Side-chain changes in a minibinder against a Flavobacterium tetratricopeptide repeat protein

A phenylalanine on an exposed β-strand, with other aromatic side chains and a methionine nearby, marks the binding site on this tetratricopeptide repeat protein from Flavobacterium. The binder is a 70-residue miniprotein. All structures and binding outcomes here are computed, and none is measured.

Target sequence: MKPLILIISFFTSICCVAQDQLNFNSKPIDCENNWIVFPSDSSGSYNYGFVYMDNEAGLTFDFAGSFKINSNGKFLISKKEEGSSMKFRLQPNKSLVAVIPESYFAEFSISKTPDWLKAYQEGENSINRLFIWGYTYNLWNECAKGLTYLEKVKKTDPNYKGLKTEIAFSYNCLNQPQNAIIILKEAIKETPNDAYAYKELLYAQVRNNQLPDAIKTYYKIEKDITDKTYKSENAFNILYAFYSQNNLKKFNEWVNFTQIDKDSRFGSYVEKFKKDLEKIN

Starting binder sequence: MIVNVEISKRDGGWYAIMRFRADGLSQVARLSKPTKSSLLDSIEIAARLFRAMVGDKSEDDTYDIVEVSE

Folding the sequences together gives this model.
């Protein structure tokens, strides 16, 4: 009987286990239904949790805890306090995350799929879920992917609420302003008071070199649209058109008329553009 | 970094909505803790996580923490 030789062979095979590493090379938008780690914070801690799509909150990071890596390469894991919750509604950013390799799940005391996840996956191919993904990809500036989802929605229900305007966002993002203008004129006929649709139309008209039409759209919005949410953005898009034409006189007149230079979001851009134009005049 | 925090007491614990802003980027976080003390301690953890999300290495933060009625 040769039990010692089998034991030696078995032990030598175990000793050659390759160690996985945390590779911070994934975009959060691509990490649905995965355990992820953000880069270390200022305290030297790594924060980890699960990414999922919530039909109301959007792409969500559910914080599960933190860890440090000791000098031996071991994870010193601190799970979140029991009965606590910390959830981030992920907004577009440039961070790269690591997906936790399955080989580490036992050490983190996590399962591949949380028990509660199944409820969030019901209706995965539903028209509402497809629209949410189309919107979310657009929000993250992944507009080719966004359009793919929105075309699936259109195939099922071409009158889905907000669909035409969101497709137009995809066209604007993809630098197809002519296609955006066509569908936005349809959207506005159906919902004449939609401030979002008008904002996208004005943007598309500027990008399509239709500045007179964009200015008409601006004044129509000011006259007829009660929702002023996009007022500063609309004024800025017209200003950008004057900047792109190197028209310092119209640029300055528009700034004085709109006071867009005092807007908290756009003021620094207005200042930069003015300096650029003054250098060439 | 600017951190706006609204805290409230609800049945079953303490809740916060946090809004983070840095260099044109923003995030929103929702926290739930059994005590006010543990909620306040978690605010800094959430802020450090936001900095890691956006690659912000600044040391200066402005916190605006208010308690609201629910």
């Amino acid at each position: 009987m040769k039990p010692l030789i089998l034991i030696i062979s078995f032990f030598t095979s175990i000793c050659c286990v390759a160690q996985d590493q945390l590779n911070f090379n994934s975009k959060p938008i691509d990490c649905e239904n995965n355990w992820i780690v953000f880069p270390s914070d200022s305290s030297g801690s790594y924060n980890y949790g699960f990414v999922y799509m919530d039909n109301e909150a959007g792409l969500t990071f559910d914080f599960a805890g933190s860890f440090k890596i000791n000098s031996n390469g071991k994870f010193l894991i601190s799970k979140k306090e029991e009965g606590s919750s910390m959830k981030f509604r992920l907004q577009p950013n440039k961070s790269l995350v690591a997906v936790i390799p399955e080989s580490y799940f036992a050490e983190f005391s996590i399962s591949k799929t949380p028990d509660w996840l199944k409820a969030y996956q019901e209706g995965e191919n539903s028209i509402n879920r497809l629209f949410i993904w189309g919107y979310t990809y657009n929000l993250w500036n992944e507009c080719a992917k966004g359009l793919t989802y929105l075309e699936k929605v259109k195939k099922t229900d071409p009158n889905y609420k907000g669909l035409k305007t969101e497709i137009a966002f995809s066209y604007n993002c993809l630098n197809q302003p002519q296609n955006a203008i066509i569908i936005l004129k349809e959207a506005i006929k159906e919902t004449p008071n939609d401030a979002y649709a008008y904002k996208e139309l004005l943007y598309a008209q500027v990008r399509n070199n239709q500045l007179p039409d964009a200015i008409k759209t601006y004044y129509k919005i000011e006259k007829d649209i009660t929702d002023k949410t996009y007022k500063s953005e609309n004024a800025f898009n017209i200003l950008y058109a004057f900047y792109s034409q190197n028209n310092l006189k119209k640029f300055n007149e528009w700034v004085n008329f709109t006071q867009i230079d005092k807007d908290s979001r756009f003021g620094s851009y207005v200042e930069k553009f003015k300096k650029d134009l003054e250098k060439i005049n | 970094m600017i951190v706006n925090v609204e805290i409230s007491k609800r049945d079953g614990g303490w809740y916060a909505i946090m809004r983070f802003r840095a260099d044109g980027l923003s995030q929103v976080a929702r926290l739930s803790k059994p005590t006010k003390s543990s909620l306040l301690d978690s605010i800094e953890i959430a802020a450090r996580l936001f900095r890691a999300m956006v690659g912000d290495k600044s040391e200066d933060d402005t916190y605006d923490i208010v308690e609201v009625s629910e």

In the starting model, the binder's third strand pairs with the target strand, with backbone hydrogen bonds from V28, R30 and S32 to target R89, K87 and S85. The binder's first helix lays I45, A46, L49 and M53 over the hydrophobic patch around target F88. Each mutant is compared with the working design, the best sequence up to that point. Changes always refer to the binder.

The first mutant combines two helix changes, S42V and R48W. Binder S42 grazes target M86, while R48 forms a salt bridge with target D41 and rests against S43. Predicted affinity is compromised, and the starting design stays. The mutant cannot be placed reliably on the target, so the cause is uncertain, although tryptophan could not keep the salt bridge.

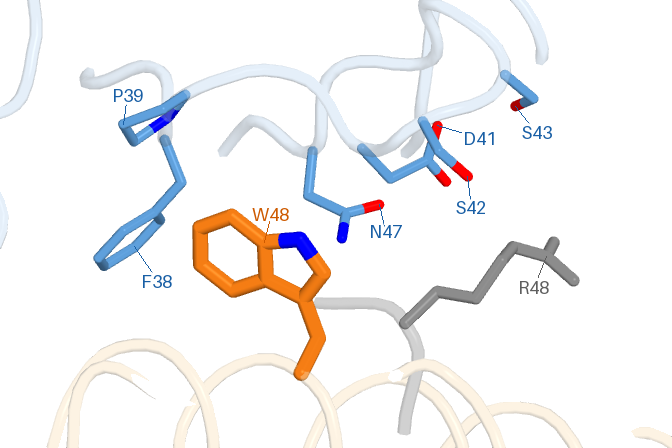
Binder change R48W, with the old side chain in gray, the new one in orange, and target F38, P39, D41, S42, S43 and N47 in blue. These views use one predicted model apiece and draw its polar contacts as dashes; the text follows the consensus of the predictions, so the two can differ.

S26T alters a strand residue at the fringe of target Q91, and M53I a helix residue lying against target F38, F88 and L90. Affinity is estimated to be close to that of the working design, and neither change is kept. Isoleucine reaches the same residues, which suggests that another aliphatic side chain can serve here.

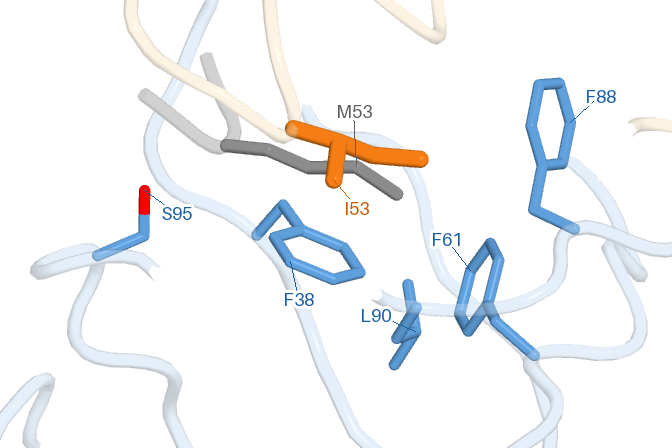
M53I among target F38, F61, F88, L90 and S95.

The next mutant pairs L25Y, on the third strand near target P92, with L49I, where leucine contacts target F38, N47, F61 and F88. The predicted effect on binding is favorable, and both changes enter the working design. Y25 skims target P92 and N93, while I49 meets target N47, F63 and F88. The branched side chain may fit the aromatic patch better, but its contribution cannot be separated from the tyrosine's.

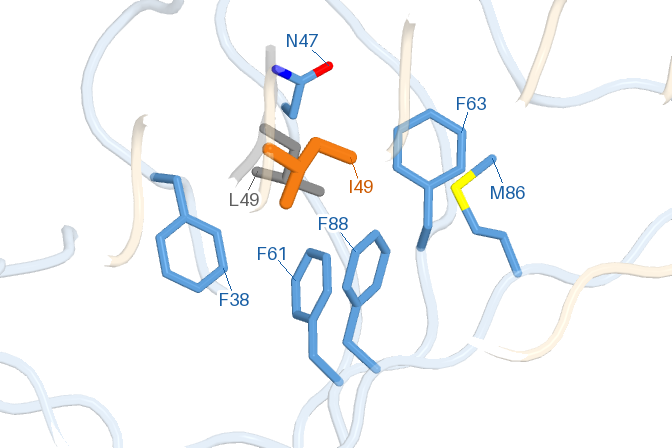
L49I among target F38, N47, F61, F63, M86 and F88.

A29L and K33E both fall on the third strand, where A29 touches target F88 and K33 hydrogen-bonds to target S84. The complex is predicted to be looser, and the pair is dropped. L29 adds contact with target M86, but E33 sits near the like charge of target E81, and the backbone bonds to target K87 and S85 disappear. Crowding, repulsion or both may pry the strands apart.

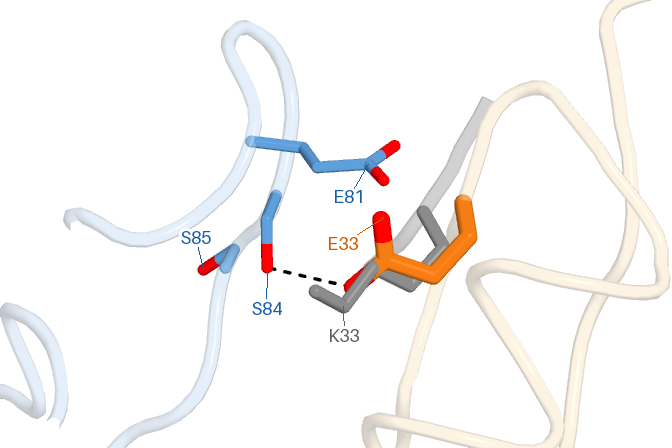
K33E beside target E81, S84 and S85.

S32L changes a residue paired through its backbone with target S85, and M53F replaces the methionine against target F38, F88 and L90. Predicted affinity is severely compromised, so the working design stands. L32 keeps the backbone bond, and F53 additionally reaches target F61 and S95. These contacts do not explain so large a loss; the rigid ring may be too bulky, or leucine may suit the polar strand position poorly.

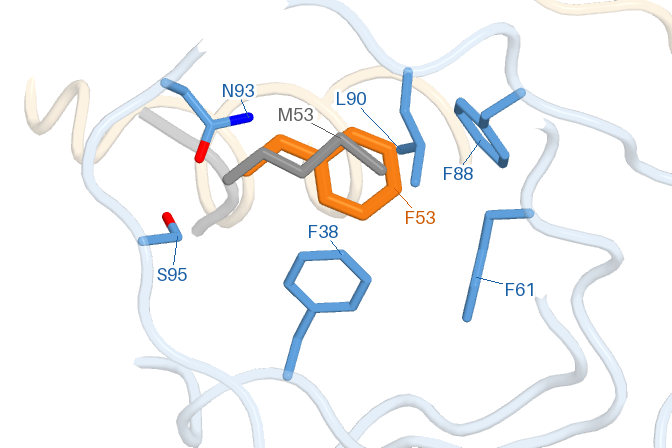
M53F among target F38, F61, F88, L90, N93 and S95.

P34L replaces a loop proline resting on target E81, and I49T an isoleucine touching target N47, F63 and F88. Estimated affinity is lower than that of the working design, and both are set aside. L34 makes no lasting contact, while T49 hydrogen-bonds to target N47 but leaves F63. A hydroxyl is probably a poor trade for hydrocarbon in this patch, and losing proline may also loosen the loop.

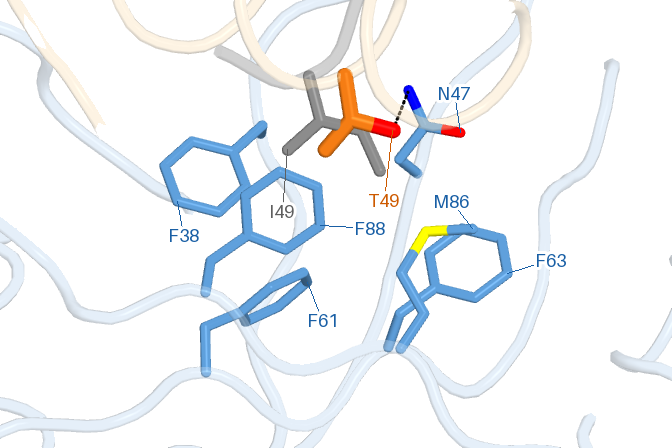
I49T among target F38, N47, F61, F63, M86 and F88.

G13R adds a side chain at a second-strand position with no stable target contact, and R30E reverses a positive charge lying close to target R89. The computed effect on binding is favorable, and both are carried forward. R13 hydrogen-bonds to the backbone of target G83. E30 keeps the strand pairing and forms a salt bridge with target R89. Relief of repulsion is a plausible cause, though the new hydrogen bond may contribute.

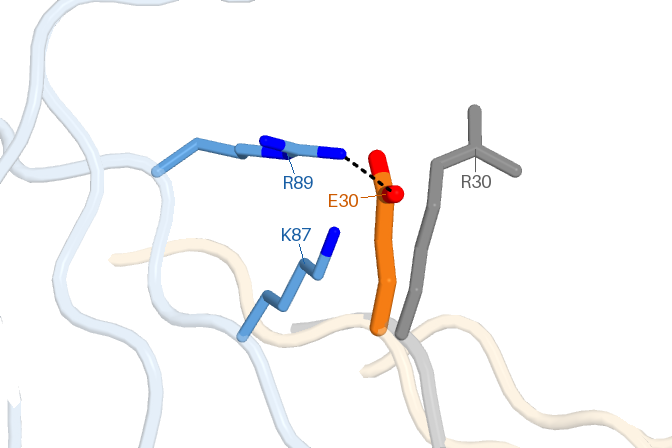
R30E beside target K87 and R89.

Q27L is combined with A52Q. On the strand, Q27 lies against target L90 and Q91 and hydrogen-bonds to the latter's backbone; on the helix, A52 just reaches target P39 and S40. The modelled complex is likely looser, and neither is retained. L27 contacts target F88 instead, while Q52 gains hydrogen bonds to target P39, S45 and N47. These may not repay the cost of burying a polar group or of losing the Q27 anchor.

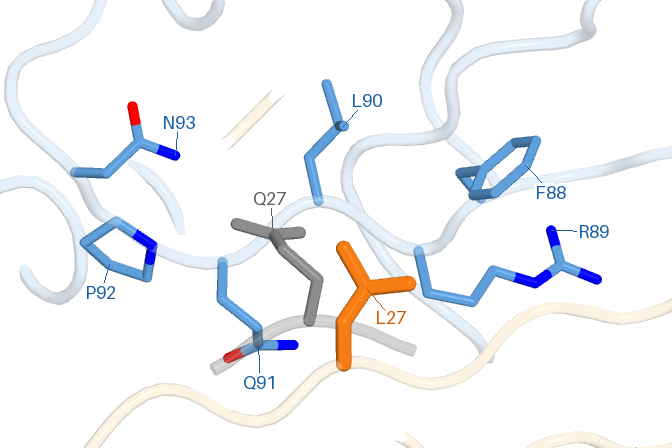
Q27L along target F88 through N93.

S32Q and K33A change neighbors at the end of the third strand, which bond to target S85 and S84, respectively. Predicted affinity is improved, and both join the working design. Q32 keeps the backbone bond and adds packing against target S85, whereas A33 only brushes target G83 and S84. The gain could reflect this packing or the removal of a long, charged side chain that is costly to confine.

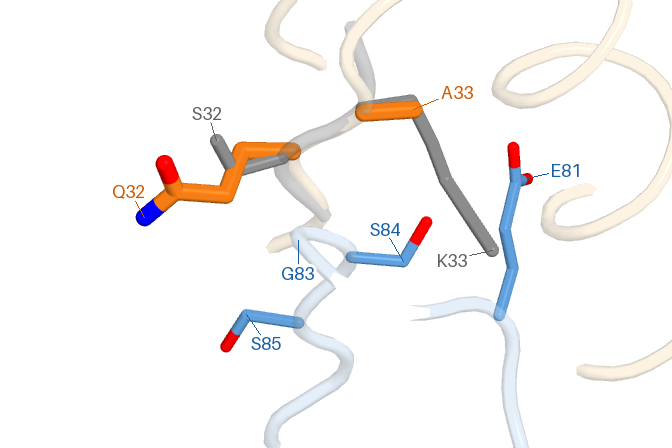
S32Q and K33A beside target E81, G83, S84 and S85.

E30V replaces the salt-bridge partner of target R89, and A46M enlarges a helix residue facing target M86 and F88. Estimated affinity is close to that of the working design, which is retained. V30 preserves the strand pairing without the salt bridge, and M46 extends to target K87. Unless the two changes offset each other, avoiding a positive charge at binder position 30 may matter more than forming an ion pair.

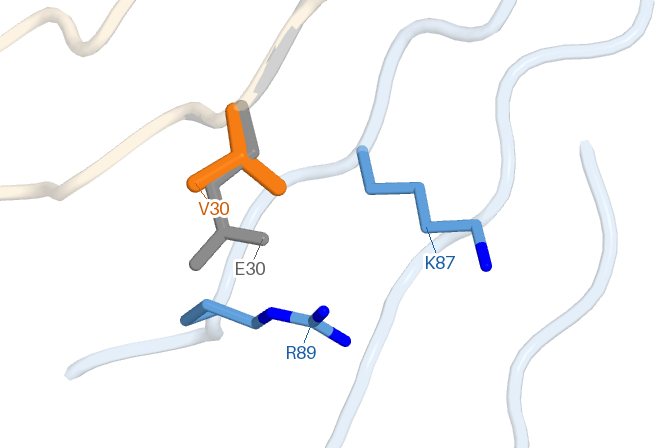
E30V beside target K87 and R89.

Q27R replaces the glutamine contacting target F88 and Q91, and V28I the valine paired with target R89. The expected effect on binding is unfavorable, and the mutant is discarded. I28 keeps the pairing. R27 hydrogen-bonds to the backbone of target Q91 and P92 but leaves F88, and binder Y25 and E30 lose some packing. Larger side chains here may disturb their neighbors.

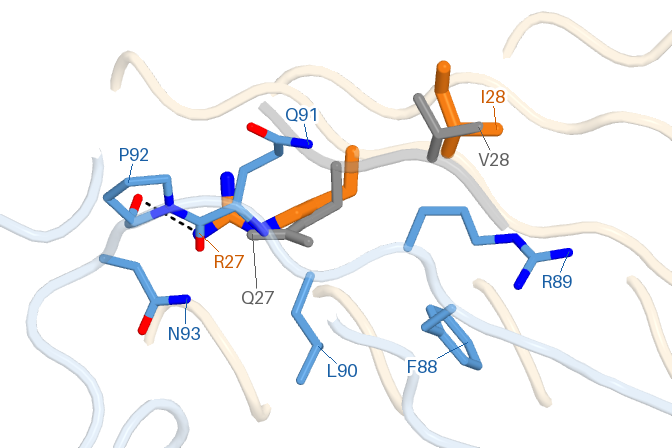
Q27R and V28I along target F88 through N93.

V28R changes the same backbone-paired valine, while I49V shortens the residue touching target F38, N47, F63 and F88. The complex is predicted to be about as tight as before, and neither is adopted. R28 remains paired with target R89 and leans against it. V49 retains only target N47 and F88. Since valine resembles threonine in shape, this hints that polarity, or the accompanying P34L, lay behind the I49T mutant's result.

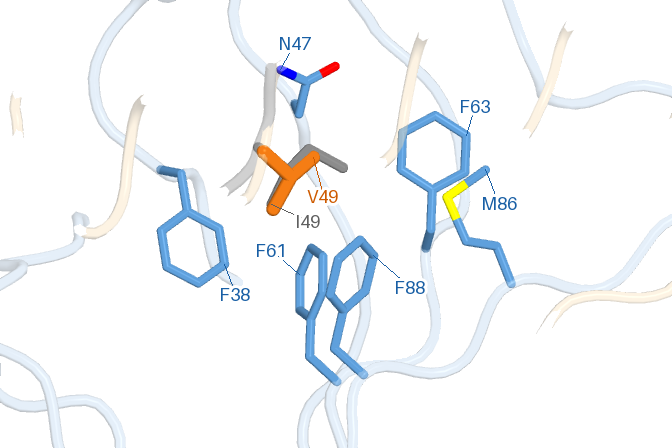
I49V among target F38, N47, F61, F63, M86 and F88.

F20L shrinks a second-strand residue touching target F88, and Q32S restores serine opposite target S85. The predicted effect on binding is essentially null, and the working design is kept. L20 scarcely reaches target F88, and S32 holds only the backbone bond. Neither side-chain contact seems essential, which points tentatively to K33A as the source of the earlier gain.

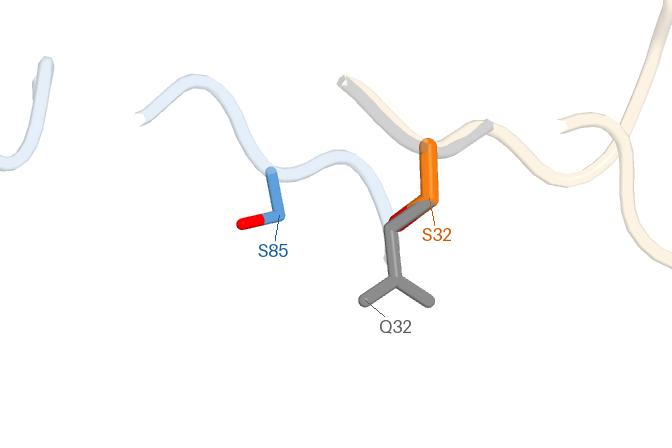
Q32S beside target S85.

S26A and A52V alter peripheral residues, the first near target Q91 and the second near target P39 and S40. Predicted affinity is about unaltered, and neither is carried forward. A26 remains marginal, while V52 settles against target F38, P39 and D41. Extra contact at this partly polar rim apparently adds little.

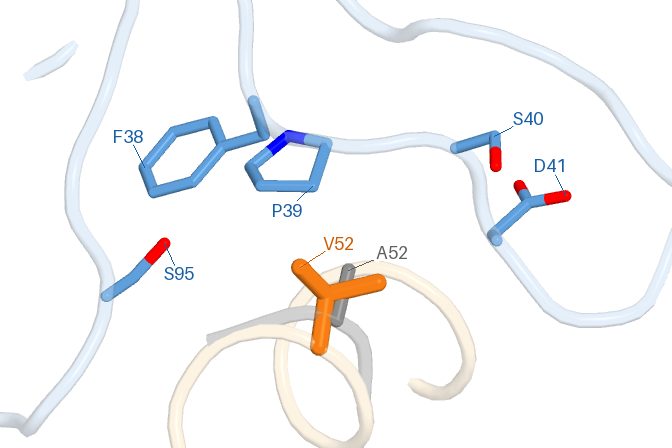
A52V among target F38, P39, S40, D41 and S95.

Q27N shortens the glutamine that touches target F88 and bonds to the Q91 backbone, and A52L enlarges the alanine near target P39 and S40. Affinity is estimated to be similar to that of the working design, which stays. N27 still touches target Q91 but lacks the hydrogen bond, and L52 meets target S40 and D41. Either that bond is dispensable or the added packing compensates for it.

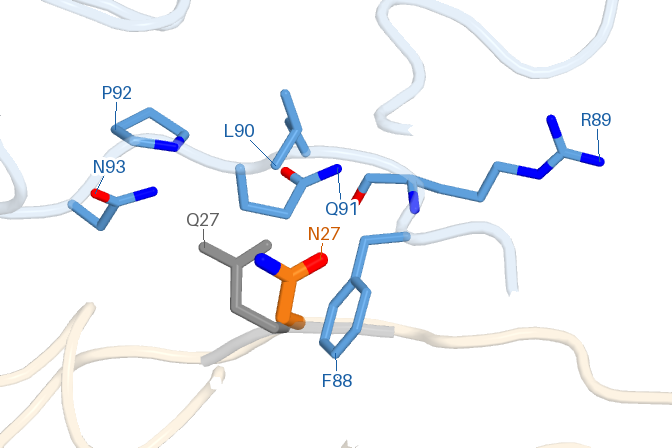
Q27N along target F88 through N93.

The best design overall carries G13R, L25Y, R30E, S32Q, K33A and I49 in place of L49. It has a confidently modelled interface and is predicted to bind far better than the start.

Final binder sequence: MIVNVEISKRDGRWYAIMRFRADGYSQVAELQAPTKSSLLDSIEIAARIFRAMVGDKSEDDTYDIVEVSE

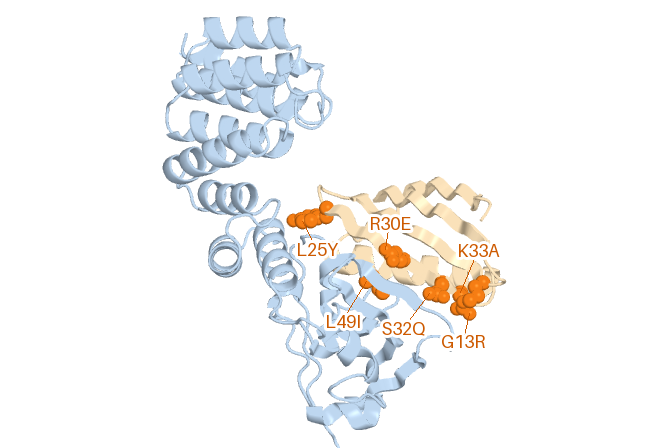
The final complex, with the target in pale blue, the binder in pale orange, and side chains that differ from the start as orange spheres.

The predictions favor a binder that pairs its backbone at positions 28, 30 and 32 with target R89, K87 and S85, and covers the patch around target F88 with moderately sized aliphatic side chains: isoleucine or valine at 49, and methionine or isoleucine at 53. Binder A29, L31, I45 and A46 complete this surface. Along the strand, they favor an amide at 27, glutamate or a neutral residue at 30, and alanine at 33, with binder R13 and Y25 reaching the flanking target loops.

The predictions disfavor mutants with aromatic residues at binder positions 48 or 53, a hydroxyl at 49, leucine or arginine at 27, or added bulk at 29 together with an acid near target E81. Because every mutant carries two changes, these single-position preferences remain inferences.